The target is the anti-sigma factor antagonist from Micromonosporaceae, and the binder is a nanobody, numbered sequentially along the chain shown.

Target sequence: MTDGRWEMSPDLESTAAELSLTVVRDGAEVRVAADGEVDMSTADSLRDCLDELLDQKPEKVVVDLAGVTFLDSSGIATLVRAYNRAINQGAGLNVVNCQANVRRVLELTGLLAVMTEGT

Starting binder sequence: QVQLVESVGGLVQPGDSLRLSCAASGPNVNNYIMAWFRQVPGKEREFVSHIRGKNLLFYADSVEGRFTISRDSAKRTVYLQMNTLAPEDTAAYYCAATRRRSSGWYSPNEYDSWGQGTLVTVSS

Modelled complex:
């Protein structure tokens, strides 16, 4: 980070992990696309988003992980929490488009088949 | 008491792009949730897009992949980049704002402040 590198932009780039979330509602299905890294510094943002969407009682939540380059235990816990919450309220939750590294993490934790079934 | 002013819209051809801006003024404008709606004469206002902060973005299914909302907090401005425009996108476009977090973000009734609207016409 060097002064003068940023041209009058208060939306400063950070060396910390960042996560962007894009939500599209299609009737009773809600899709959230995540872009960036899901770790201790960003997992709360994903959790809060998923909680808000589930509060609206959708029939299905689809989490698109195509843009997720890193997923650690905080991210796993967030997805498991959202999945369990969805099931407990009679909805579904699936993940789609996992990159290879994320797919492997989900396989090793036994969650891939559970969270990708029926897609 | 937030005041919202949309940029001038325009007349474009199918397939063209157009960027709308919405300048916000008033106390604490950067704390507001900002949105775009559109209205075809004779119809209700329709949700287009909604932004919270800079990293939580919402879109209507009909514009996803073609429209992008963004925010510049320093300029107190929200943008709507509209790509691959089609005649069906012809409408008056409205900027809207609210401080309330709401499960009904797609509903016009959840927004407290509105711009005057700007016309976008996509010819055939």
């Amino acid at each position: 980070m060097t002064d003068g590198r940023w041209e009058m932009s208060p939306d400063l780039e950070s060396t910390a992990a960042e996560l962007s979330l894009t939500v599209v509602r299609d009737g009773a299905e809600v899709r959230v696309a995540a872009d960036g890294e899901v770790d201790m510094s960003t997992a709360d943002s994903l959790r809060d988003c998923l909680d808000e969407l589930l509060d609206q009682k959708p029939e299905k939540v689809v989490v698109d992980l195509a843009g997720v380059t890193f997923l650690d235990s905080s991210g796993i816990a967030t997805l498991v929490r959202a999945y369990n919450r969805a099931i407990n309220q009679g909805a579904g939750l699936n993940v789609v488009n996992c990159q290879a590294n994320v797919r492997r993490v989900l396989e090793l934790t036994g969650l891939l088949a559970v969270m990708t079934e029926g897609t | 008491q937030v005041q919202l002013v949309e940029s001038v819209g325009g007349l474009v051809q199918p397939g063209d792009s157009l960027r709308l801006s919405c300048a916000a003024s008033g106390p604490n404008v950067n704390n507001y949730i900002m949105a775009w709606f559109r209205q075809v004469p004779g119809k209700e206002r329709e949700f287009v897009s909604h932004i919270r902060g800079k990293n939580l973005l919402f879109y209507a299914d009909s514009v996803e992949g073609r429209f992008t909302i963004s925010r510049d907090s320093a300029k107190r401005t929200v943008y709507l980049q509209m790509n691959t425009l089609a005649p069906e996108d012809t409408a008056a476009y409205y900027c809207a704002a609210t401080r309330r977090r709401s499960s009904g973000w797609y509903s016009p009734n959840e927004y407290d402040s509105w711009g005057q609207g700007t016309l976008v016409t996509v010819s055939s």

Every structure and every effect of a sequence change described here is inferred by computer prediction; none has been measured.

## Trial 1: I33P

The first replacement, I33P, swaps a greasy isoleucine for a rigid proline in CDR1 of the binder. The I33P variant is predicted to bind the target far better than the starting design, so it becomes the baseline.

Neither I33 nor P33 has a steady contact with the target. The visible changes are in CDR3, where the binder's W105 now rests against the target's L53 while the side of S103 moves off the target's Q56. Proline restricts the backbone, so an indirect effect on loop shape is possible, but the contacts alone do not account for so large a change.

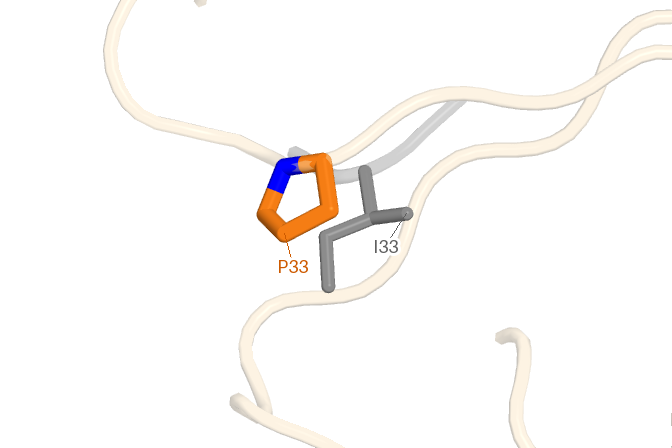
Close-up of I33P, with the old side chain in gray and the new one in orange; no target residue, which would be blue, is close enough to be drawn. In every panel, a dashed line is a polar contact in that particular model; the description keeps to bonds found in a majority of the models.

## Trial 2: N55G, L57A, S103T

Three replacements arrive together: N55G and L57A in CDR2, and S103T in CDR3. For this variant, predicted binding to the target moves sharply downward, and the baseline stays.

In the baseline, the binder's N55 touches the target's L19 and S20, hydrogen-bonds to S20, and pairs backbone to backbone with L21. L57 pairs the same way with the target's L21 and V23, and the backbone of S103 hydrogen-bonds to the target's Q56. With all three changed, the model finds no dependable placement for the binder, so the new residues' contacts cannot be read. Glycine has no side chain to replace what asparagine offers, which may contribute, but the trial cannot divide the blame.

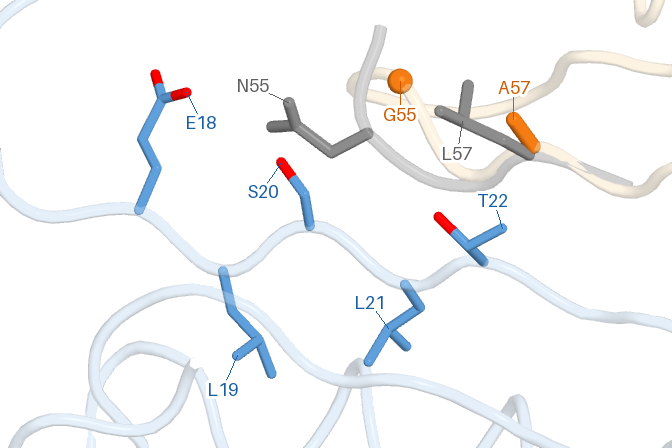
Close-up of N55G and L57A, laid onto the earlier design's pose, with the target's E18, L19, S20, L21 and T22.

## Trial 3: R52F, N55L

Both replacements are in CDR2, and both put a hydrophobic side chain where a polar or charged one was. The predicted consequence of R52F with N55L for complex formation is a large loss; the baseline is kept.

The binder's R52 forms a salt bridge with the target's E52, and N55 has the contacts with L19, S20 and L21 described above. Phenylalanine carries no charge to pair with E52, and leucine's side chain cannot hydrogen-bond to S20. Losing those polar partnerships is a plausible reason for the drop, though the two effects cannot be separated and the variant's pose is not reliable.

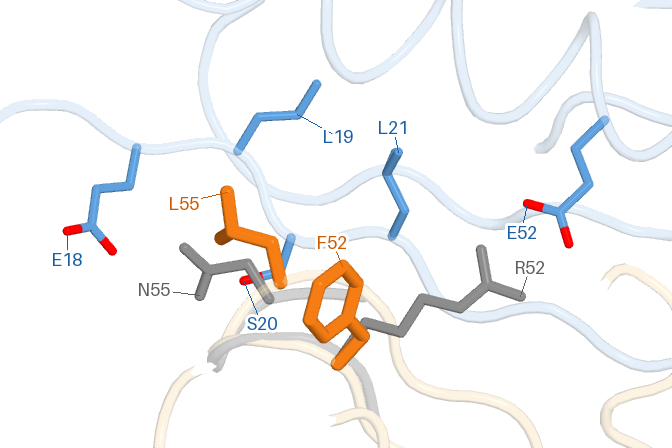
Close-up of R52F and N55L, laid onto the earlier design's pose, with the target's E18, L19, S20, L21 and E52.

## Trial 4: L56F, F58I

Two neighboring hydrophobic residues in CDR2 change shape: L56 becomes aromatic, and F58 becomes smaller and branched. Predicted binding strength for this variant seems plainly lower than for the baseline, which remains in place.

The binder's L56 sits against the target's L21; F56 reaches L21, V23 and C49. I58 still touches V23, as F58 did. Elsewhere, R101 forms a salt bridge with the target's D48, and W105 leaves L53 for R25. The variant therefore gains contacts yet is predicted to bind less well, and the list of contacts does not explain why. It does show that more contacts need not mean a better design.

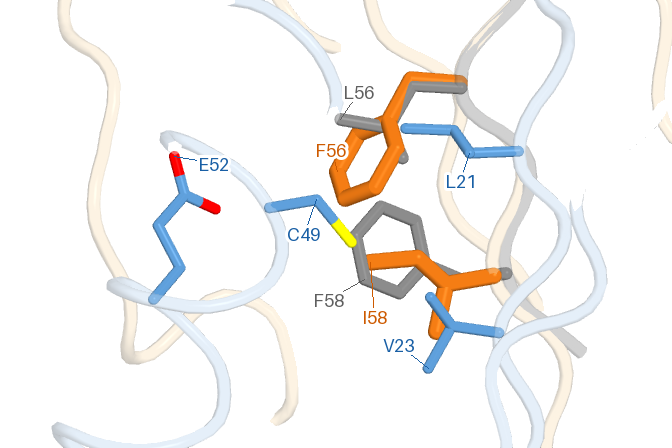
Close-up of L56F and F58I, with the target's L21, V23, C49 and E52.

## Trial 5: F58Q

Here a single CDR2 replacement turns the aromatic F58 into a polar, uncharged glutamine. The model says F58Q greatly weakens the interface with the target, so the baseline does not change.

The binder's F58 lies against the target's V23, a purely hydrophobic side chain. Glutamine is a poor match for such a surface, which probably explains the loss. The prediction no longer gives a trustworthy pose, so no new contact can be assigned to Q58.

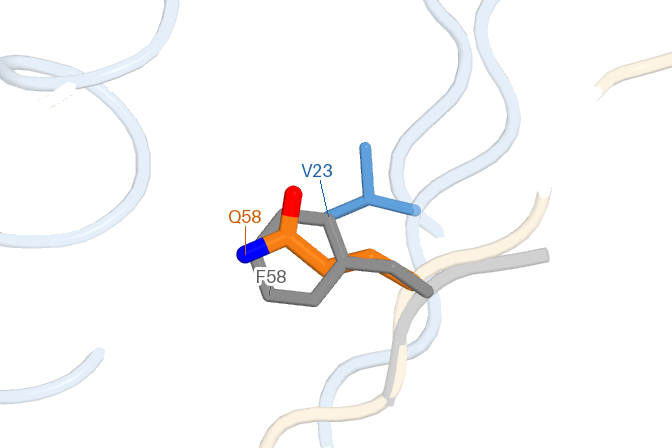
Close-up of F58Q, with the target's V23.

## Trial 6: L56Q

The same kind of swap, hydrophobic to polar, is made two residues earlier in CDR2. The expected effect of L56Q on affinity is detrimental, though less severe than that of F58Q, and the baseline holds.

The binder's L56 gives up its place against the target's L21, and the new glutamine hydrogen-bonds to the target's S45 instead. Y59 and D61 gain backbone pairing with R25, and W105 touches V23, but N55 loses its hydrogen bond to S20. A likely reading is that one new polar contact does not repay the lost hydrophobic one.

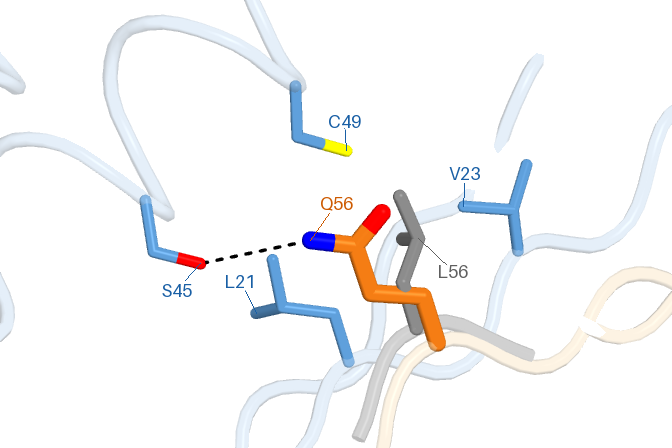
Close-up of L56Q, with the target's L21, V23, S45 and C49.

## Trial 7: L57P

Proline now replaces L57, in the middle of CDR2. The L57P variant is predicted to bind the target far worse, and the baseline is retained.

The binder's L57 works through its backbone, which pairs with the backbones of the target's L21 and V23. Proline cannot make the full set of backbone hydrogen bonds that leucine can, so this pairing is the probable casualty. No confident arrangement of the variant emerges to confirm it.

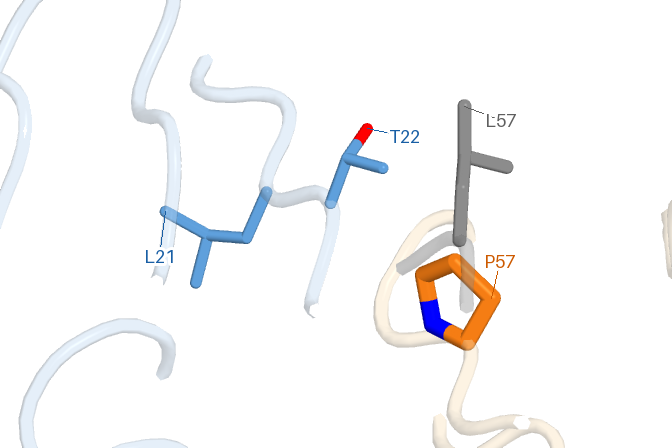
Close-up of L57P, with the target's L21 and T22.

## Trial 8: N55T, L57A, F58L

Three CDR2 positions change at once: N55 to a smaller polar residue, L57 to alanine, and F58 to a non-aromatic leucine. Predicted binding again heads strongly downward, and the baseline stands.

All three original residues touch the target: N55 at L19, S20 and L21, L57 at L21 and V23, and F58 at V23. The variant has no reliable pose. Shrinking the side chains along this stretch may leave the contact surface too thin, but no single replacement can be held responsible.

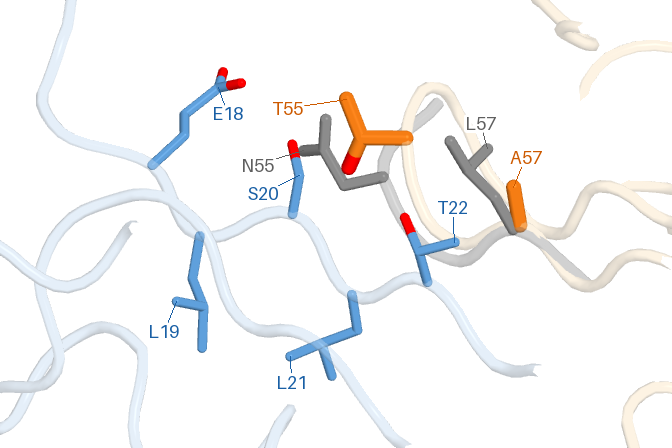
Close-up of N55T and L57A, laid onto the earlier design's pose, with the target's E18, L19, S20, L21 and T22.

## Trial 9: N28G, L57F, Y59I

This trial combines N28G in CDR1 with L57F and Y59I in CDR2. The predicted consequence for complex formation is a plain gain, and all three replacements enter the baseline.

The binder's F57 keeps the backbone pairing with the target's L21 and V23 and adds side-chain contact with T22. I59 keeps its backbone bond to V23 but gives up the contact that Y59 had with T22. Position 28 has no steady contact either way. The ring at 57 may take over the role of the ring at 59, although the trial does not show which replacement matters most.

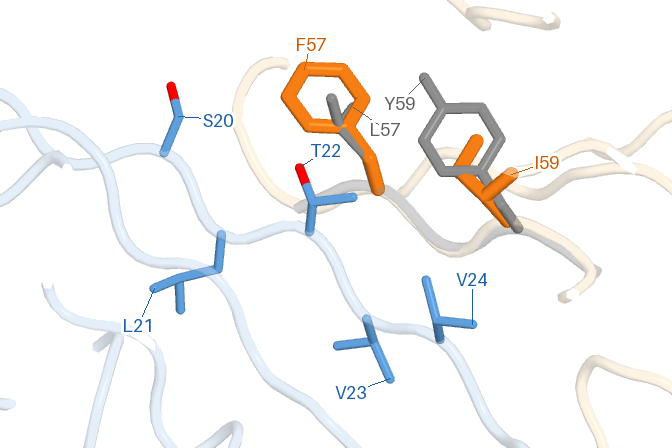
Close-up of L57F and Y59I, with the target's S20, L21, T22, V23 and V24.

## Trial 10: G53N, S107D

G53N adds a polar side chain in CDR2, and S107D adds a negative charge in CDR3. Predicted binding strength seems higher than for the baseline, so both replacements are carried forward.

Neither position has a steady contact with the target before or after. The changes appear nearby: the binder's W105 now also touches the target's E52, Y106 hydrogen-bonds to Q56, and N55 moves off S20. The benefit may come through CDR3 settling differently, but the contacts do not show how, or which replacement is responsible.

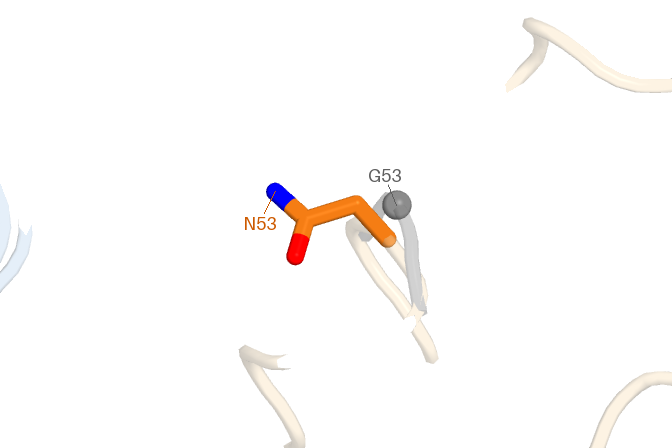
Close-up of G53N; no target residue is close enough to be drawn.

## Trial 11: I59Y, R101Y

I59Y restores the original CDR2 tyrosine, while R101Y replaces a positive charge in CDR3 with an aromatic ring. The model says this pair severely weakens the interface with the target, and the baseline is unchanged.

The binder's Y59 regains contact with the target's T22 and keeps its backbone bond to V23, but F57 lets go of T22. Position 101 has no steady contact in either version. The exchange at T22 looks too even to explain a large loss, and the trial alone cannot say which replacement causes it.

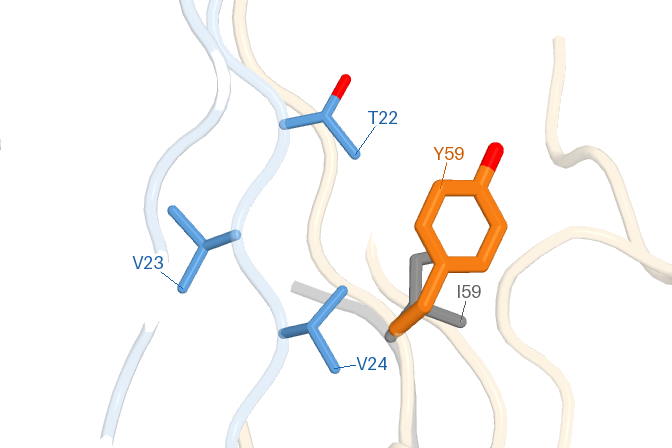
Close-up of I59Y, with the target's T22, V23 and V24.

## Trial 12: N55D, F57W, Y106P

N55D adds a negative charge and F57W a larger ring in CDR2, while Y106P removes a ring from CDR3. The expected effect on affinity is strongly detrimental, and the baseline survives.

All three residues are in use: N55 at the target's L19 and L21, F57 at L21, T22 and V23, and Y106 at R25 and Q56. Proline cannot supply the ring or hydroxyl of Y106, which may be part of the problem. With no dependable pose and three changes together, the cause stays open.

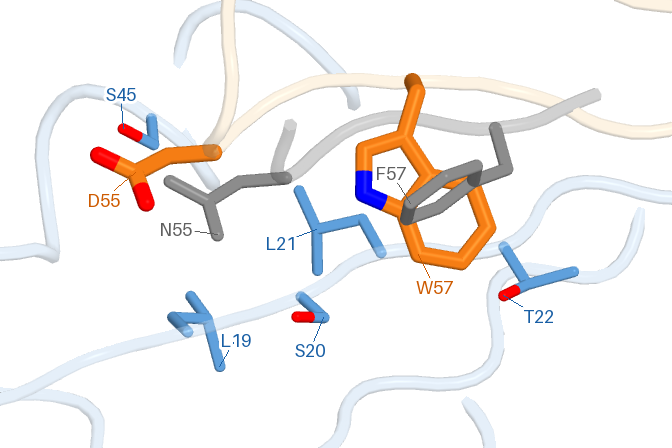
Close-up of N55D and F57W, with the target's L19, S20, L21, T22 and S45.

## Trial 13: R101Y

R101Y is now tried alone in CDR3. This variant is predicted to bind the target far worse than the baseline, which stays.

R101Y is therefore enough for a large predicted loss by itself, leaving the part played by I59Y in Trial 11 unknown. The binder's residue 101 has no steady contact before or after; the recorded loss is W105's contact with the target's E52. Since the target has acidic residues in this area, the arginine's positive charge may help without a fixed partner.

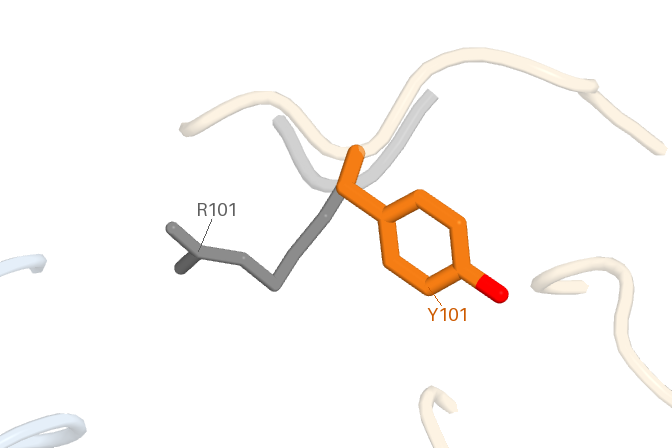
Close-up of R101Y; no target residue is close enough to be drawn.

## Trial 14: S102A

This small CDR3 replacement removes only a hydroxyl group. Predicted binding shows essentially no movement in either direction, and S102A is not carried forward.

The binder's S102 merely grazes the target's E52, and A102 has no steady contact. S103 and W105 also move off E52, with W105 touching R25 instead. The hydroxyl probably contributes little.

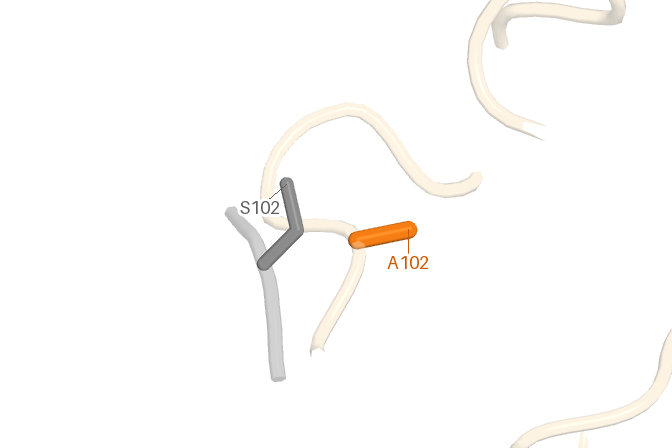
Close-up of S102A; no target residue is close enough to be drawn.

## Trial 15: N31S, R101Y

N31S trims a polar side chain in CDR1, and R101Y appears again in CDR3. The predicted consequence for complex formation is a large loss, and the baseline remains.

This time the binder's Y101 hydrogen-bonds to the target's E52, yet W105 loses contact with E52 and Y106 loses its hydrogen bond to Q56. Position 31 has no steady contact. A neutral hydrogen bond apparently does not make up for the missing positive charge, though N31S could also contribute.

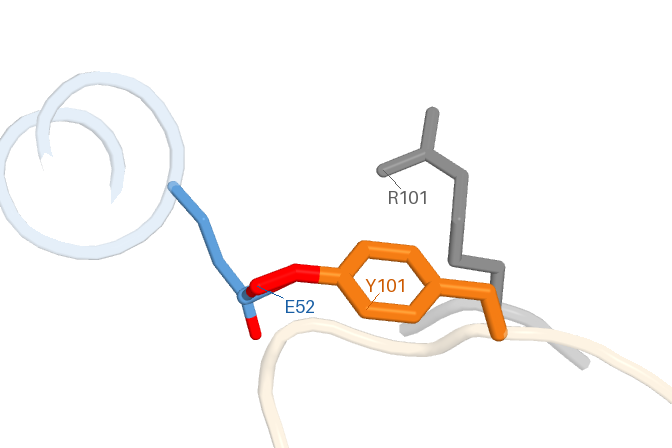
Close-up of R101Y, with the target's E52.

## The best design

The best design is the one from Trial 10, carrying I33P, N28G, L57F, Y59I, G53N and S107D. It is predicted to bind far better than the start.

Final binder sequence: QVQLVESVGGLVQPGDSLRLSCAASGPGVNNYPMAWFRQVPGKEREFVSHIRNKNLFFIADSVEGRFTISRDSAKRTVYLQMNTLAPEDTAAYYCAATRRRSSGWYDPNEYDSWGQGTLVTVSS

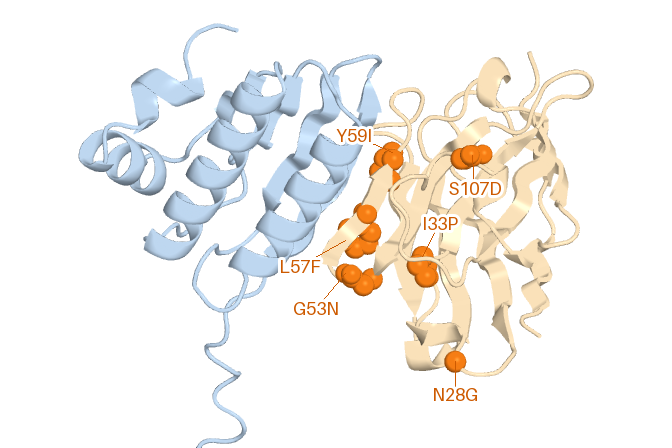
The whole final complex, with the target in pale blue, the binder in pale orange, and the side chains that differ from the start as orange spheres.

## What this target wants from a binder

The predictions favor a CDR2 that lies along the target's strand from L19 to V24. Position 57 needs an intact backbone pairing, so proline is to be avoided; phenylalanine fits there, within a group that improved. Position 58 favors a hydrophobic side chain, preferably the original phenylalanine, and glutamine is to be avoided. Position 56 favors leucine over glutamine. Asparagine at 55 is the safest choice, though its replacements were only tried in company.

Around the target's acidic E52, the predictions favor positive charge. Arginine at 101 is clearly preferred to tyrosine, while the case for arginine at 52 rests on its salt bridge and one paired trial. Nearby, W105 and Y106 supply useful aromatic contacts, and S102 tolerates alanine.

Residues away from the interface matter too: proline at 33 is strongly favored without touching the target. Contacts are a guide to this surface, not a complete account of it.